The starting design is a nanobody modelled against the strands and loops of a DUF4177 domain-containing protein from Geodermatophilaceae.

Target sequence: MPAPARAPGLGGLGWATGYRLGVPTWEYASVITANDAESQRAGVSVKLPGGQSERQQGDTSSVLNRLGSEGWELVSYHSSGAGTWGFEQFWLKRQSGS

Starting nanobody: QVKLQESGGGLVQPGESLTLSCAVSVRDLLVFPMGWYRQAPGKQREMVASITSGGRTLYLDSVKGRFTVSRDNTKNTVKLQMNSLKPEDTAIYYCNAKIIEDNELRDYWGQGTQVTVSS

The predicted pose of the binder on its target:
Amino acid sequence: MPAPARAPGLGGLGWATGYRLGVPTWEYASVITANDAESQRAGVSVKLPGGQSERQQGDTSSVLNRLGSEGWELVSYHSSGAGTWGFEQFWLKRQSGS
Amino acid sequence: QVKLQESGGGLVQPGESLTLSCAVSVRDLLVFPMGWYRQAPGKQREMVASITSGGRTLYLDSVKGRFTVSRDNTKNTVKLQMNSLKPEDTAIYYCNAKIIEDNELRDYWGQGTQVTVSS
């Protein structure tokens, strides 16, 4: 009969601990810019992980630089628009946890 | 959640009028153009009328002078007044809005309302 003991398989941590410690996890944020020349409305908005979008003061560069100082890295950009309106979206990542 | 809801379709005789209405349930969003598209059986969907946030309008040539689009930015509604209706105006009419919500730009469409002008 197998011993009921402290079976070693339970503590084996089937994966090497180095792999678990070395696996990065990421969190993502987005920055958008929007403008509508006809209504003269424009703005920059940020959405952080777990949060809602929030309008920002300042221009796009200042917002991106602030996020950069907080560890965010730009990883994707797209834009769209037609005629008198425009929309840009920036996706950023940073390593979550440590 | 953004939701577009059309109303005002129906069956009418040639020369009669209808008013279509579309309410957009939004909160703190930039709402760009709103408008109306239609699709008749066997045809592609086509733009009928559009109106920008500043009130500038664009119409399909065949409806110019008969149809009038308007919007109320306070209530986020768009309306299409359709006068002098003809059998060729028979179609499903769809409300459309291009909206930024939660840092995303999306096209939103209503489910459509049937307009039938008897021949």

All structures and binding effects here are predicted by computation, not measured in a laboratory. Numbering is sequential along each chain, not by an antibody scheme.

The nanobody's CDR2 loop meets the target's acidic Asp36 and Glu38. Binder residues Phe32, Lys98, Ile100 and Leu105 gather around the target's aromatic Trp85 and Phe87, while Asn103 in CDR3 hydrogen-bonds to the target's strands. Each design is compared with its parent sequence, the best so far.

Relative to the parent sequence, is a design with histidine in place of Thr52 and methionine in place of Asn103 a tighter or a looser binder?

Prediction: Much looser. In the parent, Thr52 hydrogen-bonds to target Glu38, and Asn103 to target Ser30 and Ser45. Methionine cannot reproduce an amide's bonds and histidine needs more room than threonine, so either may be why no reliable pose emerges.

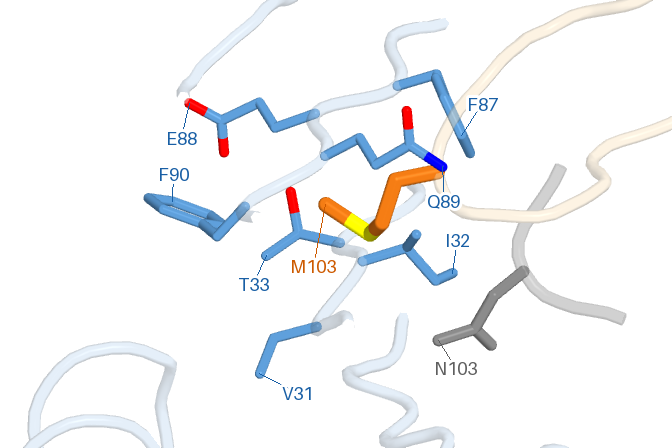
Methionine in place of Asn103, overlaid on the parent's pose near target Ile32 and Gln89, with the old side chain gray, the new one orange and target residues blue. The close-ups each come from a single predicted structure, whose polar contacts are dashed; the description keeps to bonds found in a majority of the models.

Do valine in place of Ile100 and glycine in place of Asp102 confer improved recognition of the target?

Prediction: No, recognition worsens. Valine shortens the side chain that rests on target Phe87, and glycine removes the charge that pairs with target Lys47. Either loss could matter, though the new contacts are uncertain.

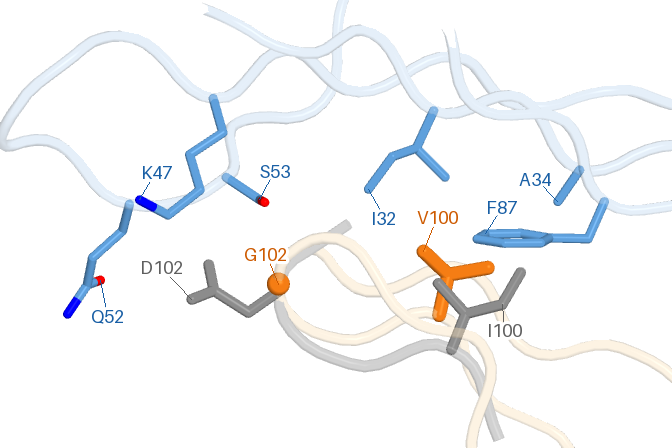
Valine and glycine in place of Ile100 and Asp102, near target Phe87 and Lys47.

Do serines in place of Thr52 and Arg56, with asparagine in place of Lys98, favour binding or disfavour it?

Prediction: They strongly disfavour it. The design cannot be placed with confidence. Serine cannot keep Arg56's salt bridge to target Glu38, and asparagine lacks the long chain that Lys98 lays against target Trp85.

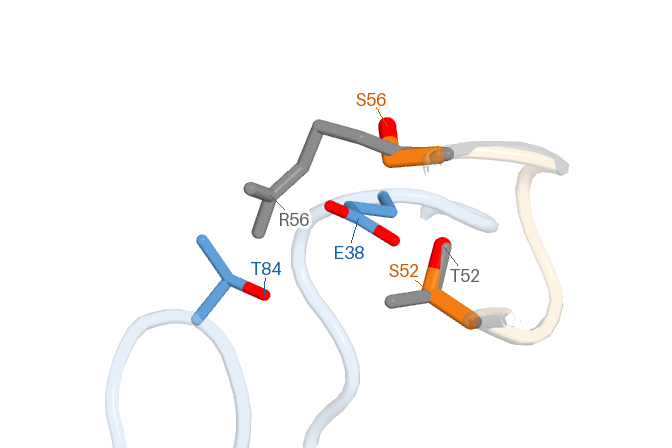
Serines in place of Thr52 and Arg56, overlaid on the parent's pose near target Glu38 and Thr84.

Is binding tighter or looser with methionine in place of Arg56 and aspartate in place of Asn103?

Prediction: Far looser. Methionine offers target Glu38 no opposite charge. Aspartate keeps asparagine's shape, but its side chain cannot donate a hydrogen bond, which may matter beside the backbone of target Ser30. There is no dependable pose to confirm this.

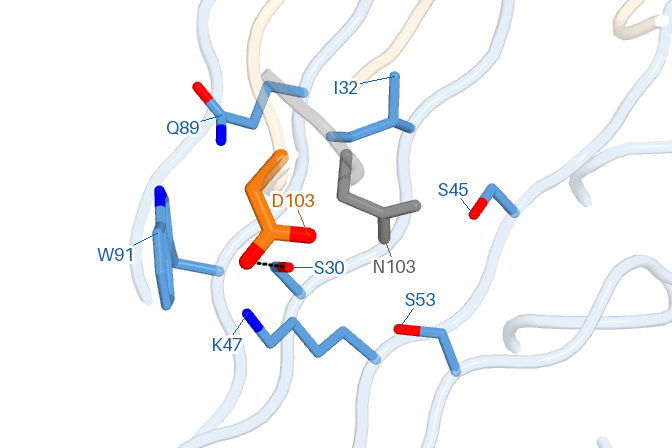
Aspartate in place of Asn103, among target Ser30, Ser45 and Lys47.

Does recognition improve with alanine in place of Asn103 and methionine in place of Leu105?

Prediction: No, it worsens greatly. Alanine gives up the side-chain bonds to the target's serines, while methionine puts a more flexible chain where leucine fits against target Trp85 and Phe87. How this design would sit is unclear.

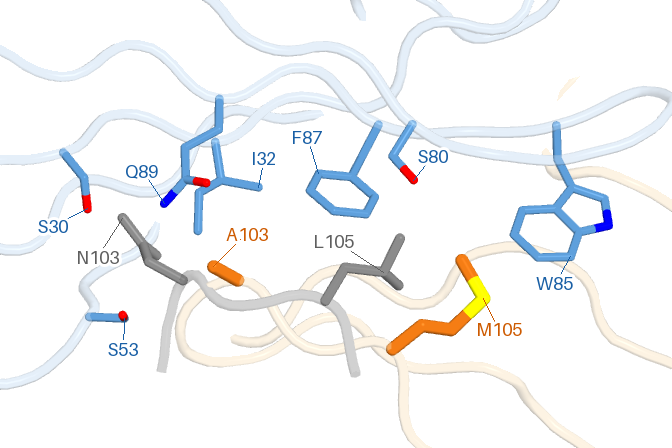
Alanine and methionine in place of Asn103 and Leu105, near target Ser30, Trp85 and Phe87.

Do aspartate in place of Leu30 and tyrosine in place of Glu104 favour binding or disfavour it?

Prediction: They strongly favour it, and this design becomes the parent sequence. Position 104 trades a hydrogen bond to target Gln89 for packing against target Trp91, a natural partner for an aromatic ring. Leu30's contact with target Arg41 goes, and Asp30 finds no consistent partner.

Elsewhere, binder Phe32 gains contact with target Ala34 and Asn35, and binder Thr52 with target Thr84, while hydrogen bonds to target Glu38 and Ser45 are lost. The added packing may explain the gain, but neither mutation is tested alone.

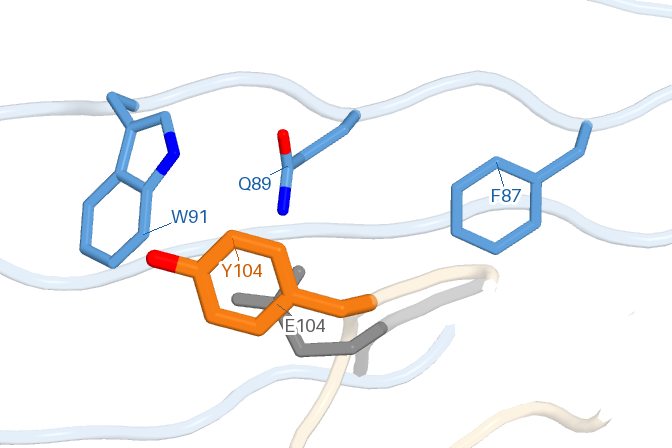
Tyrosine in place of Glu104, beside target Phe87, Gln89 and Trp91.

Is the nanobody a tighter or a looser binder with isoleucine in place of Phe32, tyrosine in place of Lys98 and tryptophan in place of Leu105?

Prediction: Much looser. All three original residues touch target Trp85. Removing one ring and adding two bulky ones probably spoils the fit around it, and no convincing arrangement results.

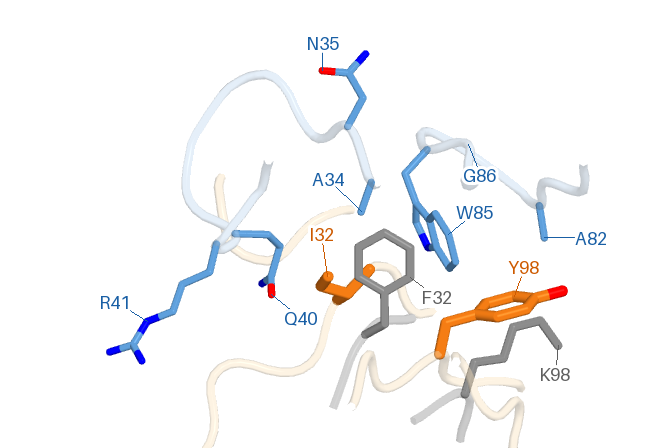
Isoleucine and tyrosine in place of Phe32 and Lys98, near target Ala34, Asn35 and Trp85.

Do valine in place of Pro33 and asparagine in place of Tyr104 improve recognition?

Prediction: No, it worsens sharply. The mutations remove a rigid proline against target Trp85 and an aromatic ring against target Trp91. Without a trustworthy pose, the cause of the loss remains open.

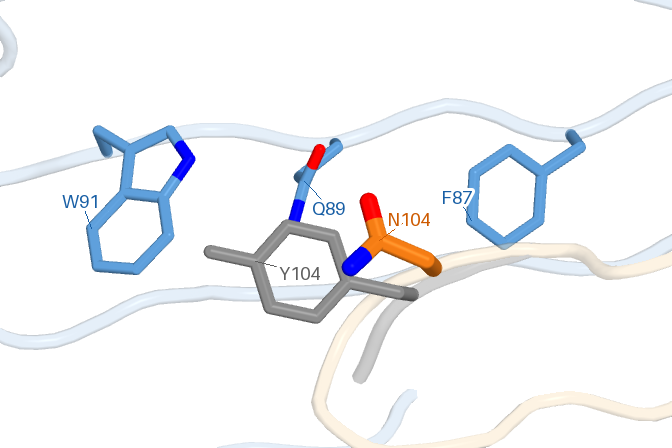
Asparagine in place of Tyr104, near target Gln89 and Trp91.

Is binding favoured or disfavoured by glycine in place of Pro33 and leucine in place of Arg56?

Prediction: Heavily disfavoured. Glycine has no side chain to offer target Trp85 and may slacken CDR1. Leucine seems a poor substitute for arginine beside the target's polar Glu38 and Thr84, although its own placement is uncertain.

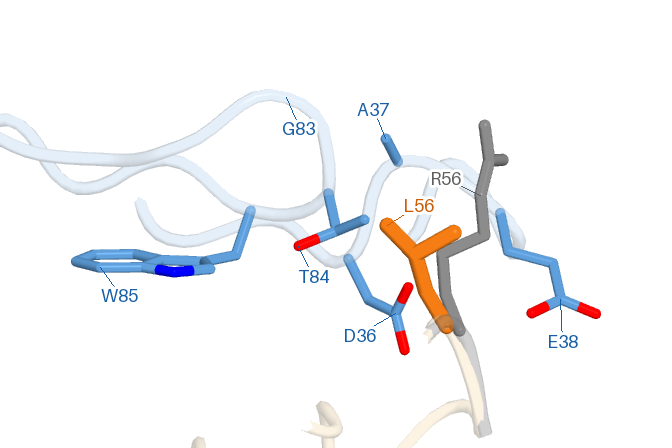
Leucine in place of Arg56, overlaid on the parent's pose near target Glu38 and Thr84.

Do arginine in place of Phe32, tyrosine in place of Thr52 and lysine in place of Asn103 make a tighter or a looser binder?

Prediction: A far looser one. In the parent, Thr52 hydrogen-bonds to target Asp36 and nestles against target Thr84 and Trp85, where tyrosine may not fit. Long, charged chains also replace the ring at 32 and the compact amide at 103, and no clear binding mode remains.

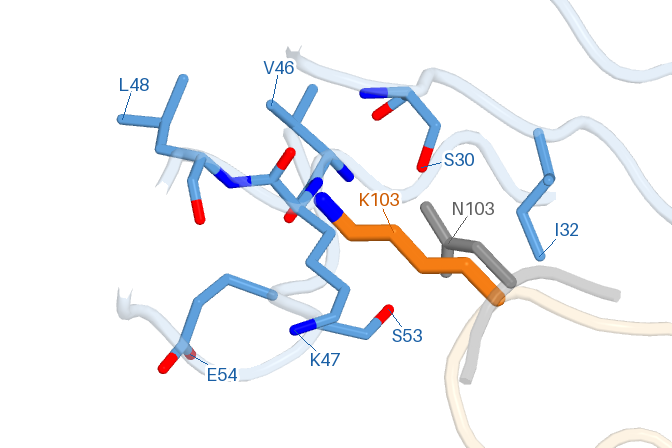
Lysine in place of Asn103, overlaid on the parent's pose near target Ser30, Lys47 and Ser53.

Do arginines in place of Lys98 and Leu105 confer better recognition?

Prediction: No, it is much worse. Position 98 keeps its charge but gains a broader tip, and position 105 brings charge to a hydrophobic contact with target Trp85 and Phe87. Either could upset the packing, but the new contacts are unresolved.

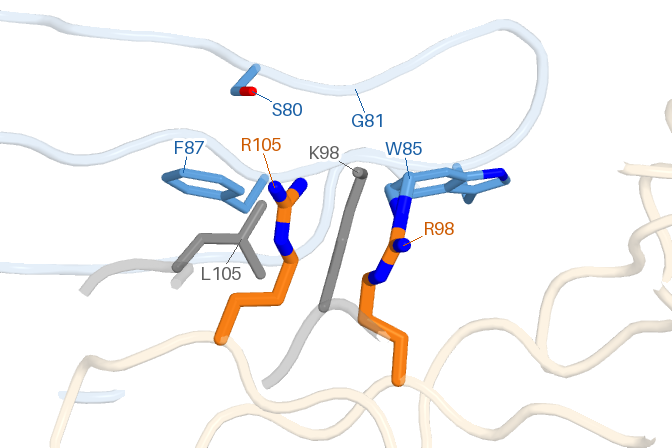
Arginines in place of Lys98 and Leu105, near target Trp85 and Phe87.

Do leucine in place of Pro33 and asparagine in place of Thr52 favour binding or disfavour it?

Prediction: They disfavour it greatly. Both parent residues are compact and lie against target Trp85. Larger replacements may crowd it or disturb the hydrogen bond to target Asp36, and the design finds no definite position.

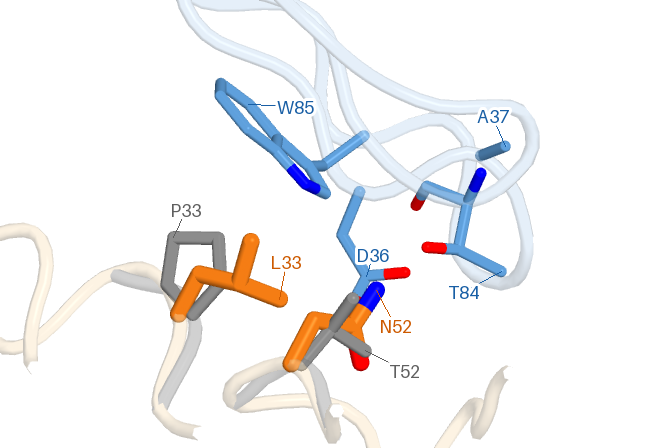
Leucine and asparagine in place of Pro33 and Thr52, overlaid on the parent's pose near target Asp36 and Trp85.

Is binding tighter or looser with leucine in place of Thr52, phenylalanine in place of Tyr104 and tyrosine in place of Leu105?

Prediction: Much looser. Phenylalanine keeps a ring for target Trp91, but leucine has no hydroxyl for target Asp36, and tyrosine may be too large beside target Trp85 and Phe87. The model is too uncertain to separate these effects.

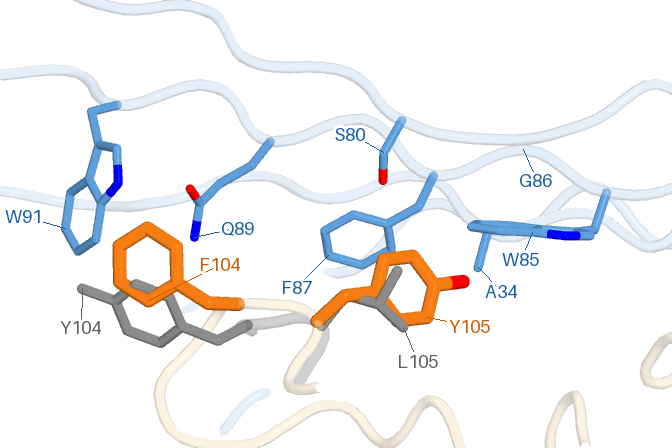
Phenylalanine and tyrosine in place of Tyr104 and Leu105, overlaid on the parent's pose near target Trp85, Phe87 and Trp91.

Does recognition improve with glycine in place of Leu58 and leucine in place of Tyr104?

Prediction: No, it worsens. Leu58 rests on target Thr84, which glycine only grazes, and Leu104 merely brushes target Phe87, Gln89 and Trp91. The lost packing seems to outweigh what binder Asn103 gains with target Lys47 and the backbone of target Ser45.

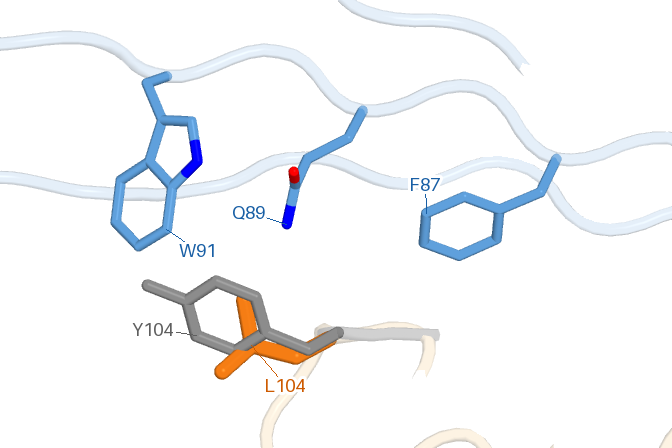
Leucine in place of Tyr104, beside target Phe87, Gln89 and Trp91.

Is binding favoured or disfavoured by glutamate in place of Lys98 and serine in place of Asn103?

Prediction: Strongly disfavoured. Glutamate reverses the charge beside the electron-rich ring of target Trp85. Serine is polar but may be too short to link target Ser30 and Ser53 as asparagine does. No credible pose emerges.

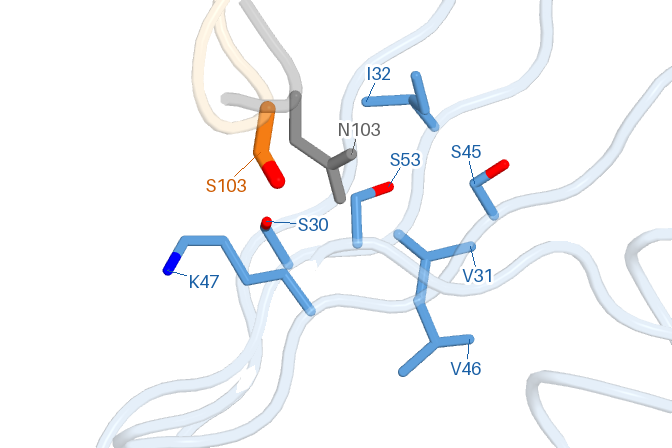
Serine in place of Asn103, overlaid on the parent's pose near target Ser30 and Ser53.

Do isoleucine in place of Pro33 and leucine in place of Asn103 give a tighter or a looser binder?

Prediction: A much looser one. Leucine is about asparagine's size but cannot make its side-chain hydrogen bonds, and isoleucine adds bulk at target Trp85. Either might explain why the nanobody cannot be reliably placed.

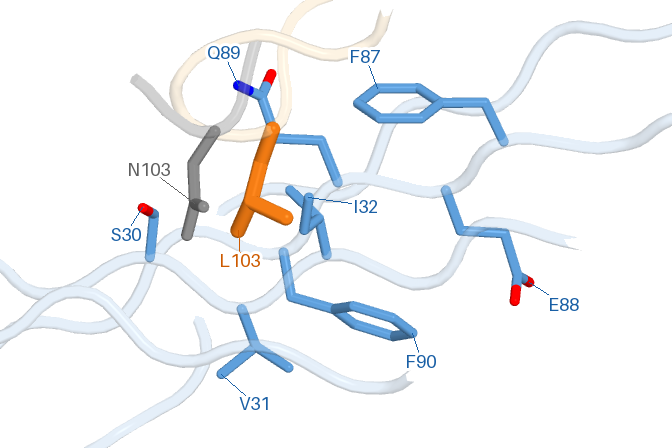
Leucine in place of Asn103, overlaid on the parent's pose near target Ser30, Ile32 and Gln89.

Do valine in place of Pro33, glutamate in place of Leu58 and asparagine in place of Tyr104 confer improved recognition?

Prediction: Yes, recognition improves, and all three mutations are kept. Val33 preserves proline's contact with target Trp85, and Asn104 exchanges packing against target Trp91 for a hydrogen bond to target Gln89. Binder Arg56 gains contact with target Asp36, and binder Asn103 with target Lys47.

The same valine and asparagine fare very poorly without Glu58, so glutamate makes the difference in this combination. The contacts do not explain why: where leucine rests on target Thr84, glutamate only skims target Ala82, Gly83 and Thr84.

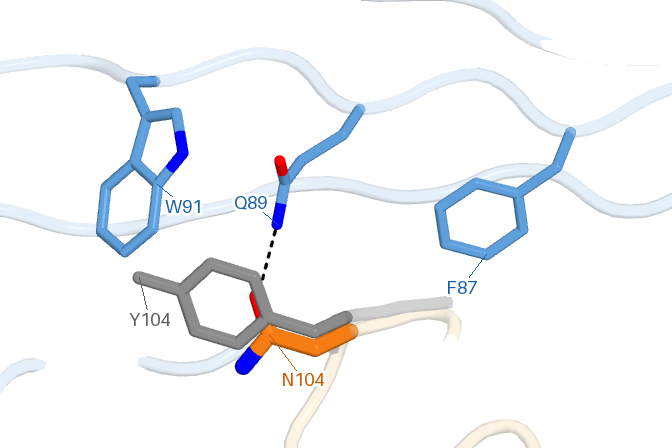
Asparagine in place of Tyr104, beside target Phe87, Gln89 and Trp91.

This design is the best overall, predicted to bind far better than the start and with a confidently modelled interface. It carries Asp30, Val33, Glu58 and Asn104, and its Asp30 now forms a salt bridge with target Arg41.

Final nanobody: QVKLQESGGGLVQPGESLTLSCAVSVRDLDVFVMGWYRQAPGKQREMVASITSGGRTEYLDSVKGRFTVSRDNTKNTVKLQMNSLKPEDTAIYYCNAKIIEDNNLRDYWGQGTQVTVSS

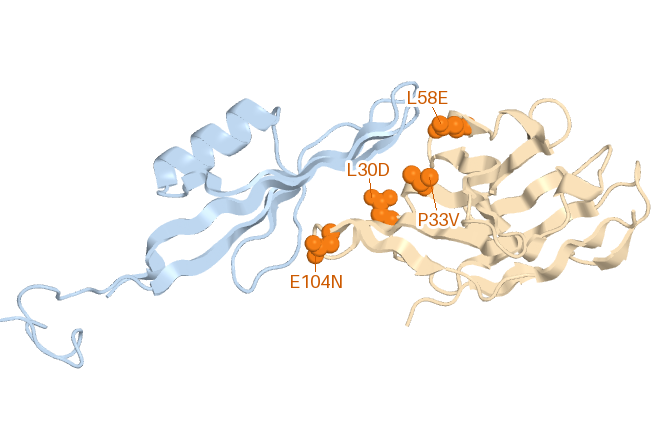
The final complex, with the target pale blue, the binder pale orange and side chains that differ from the start as orange spheres.

The predictions favour a binder that fits closely around target Trp85 and Phe87, using an aromatic ring at 32, a compact residue at 33, lysine at 98 and branched aliphatic chains at 100 and 105. They favour small hydrogen-bonding residues nearby: Thr52 for target Asp36, and Asn103 for target Ser30 and Ser53. Opposite charges complete the interface, with binder Asp30, Arg56 and Asp102 meeting target Arg41, Glu38 and Lys47 respectively. Position 104 can use tyrosine for packing or, alongside Val33 and Glu58, asparagine for a hydrogen bond.

They argue against adding bulk around target Trp85, removing those charges or replacing binder Thr52 or Asn103. Every design changes several residues at once, however, and mutations that fare poorly in one combination can succeed in another.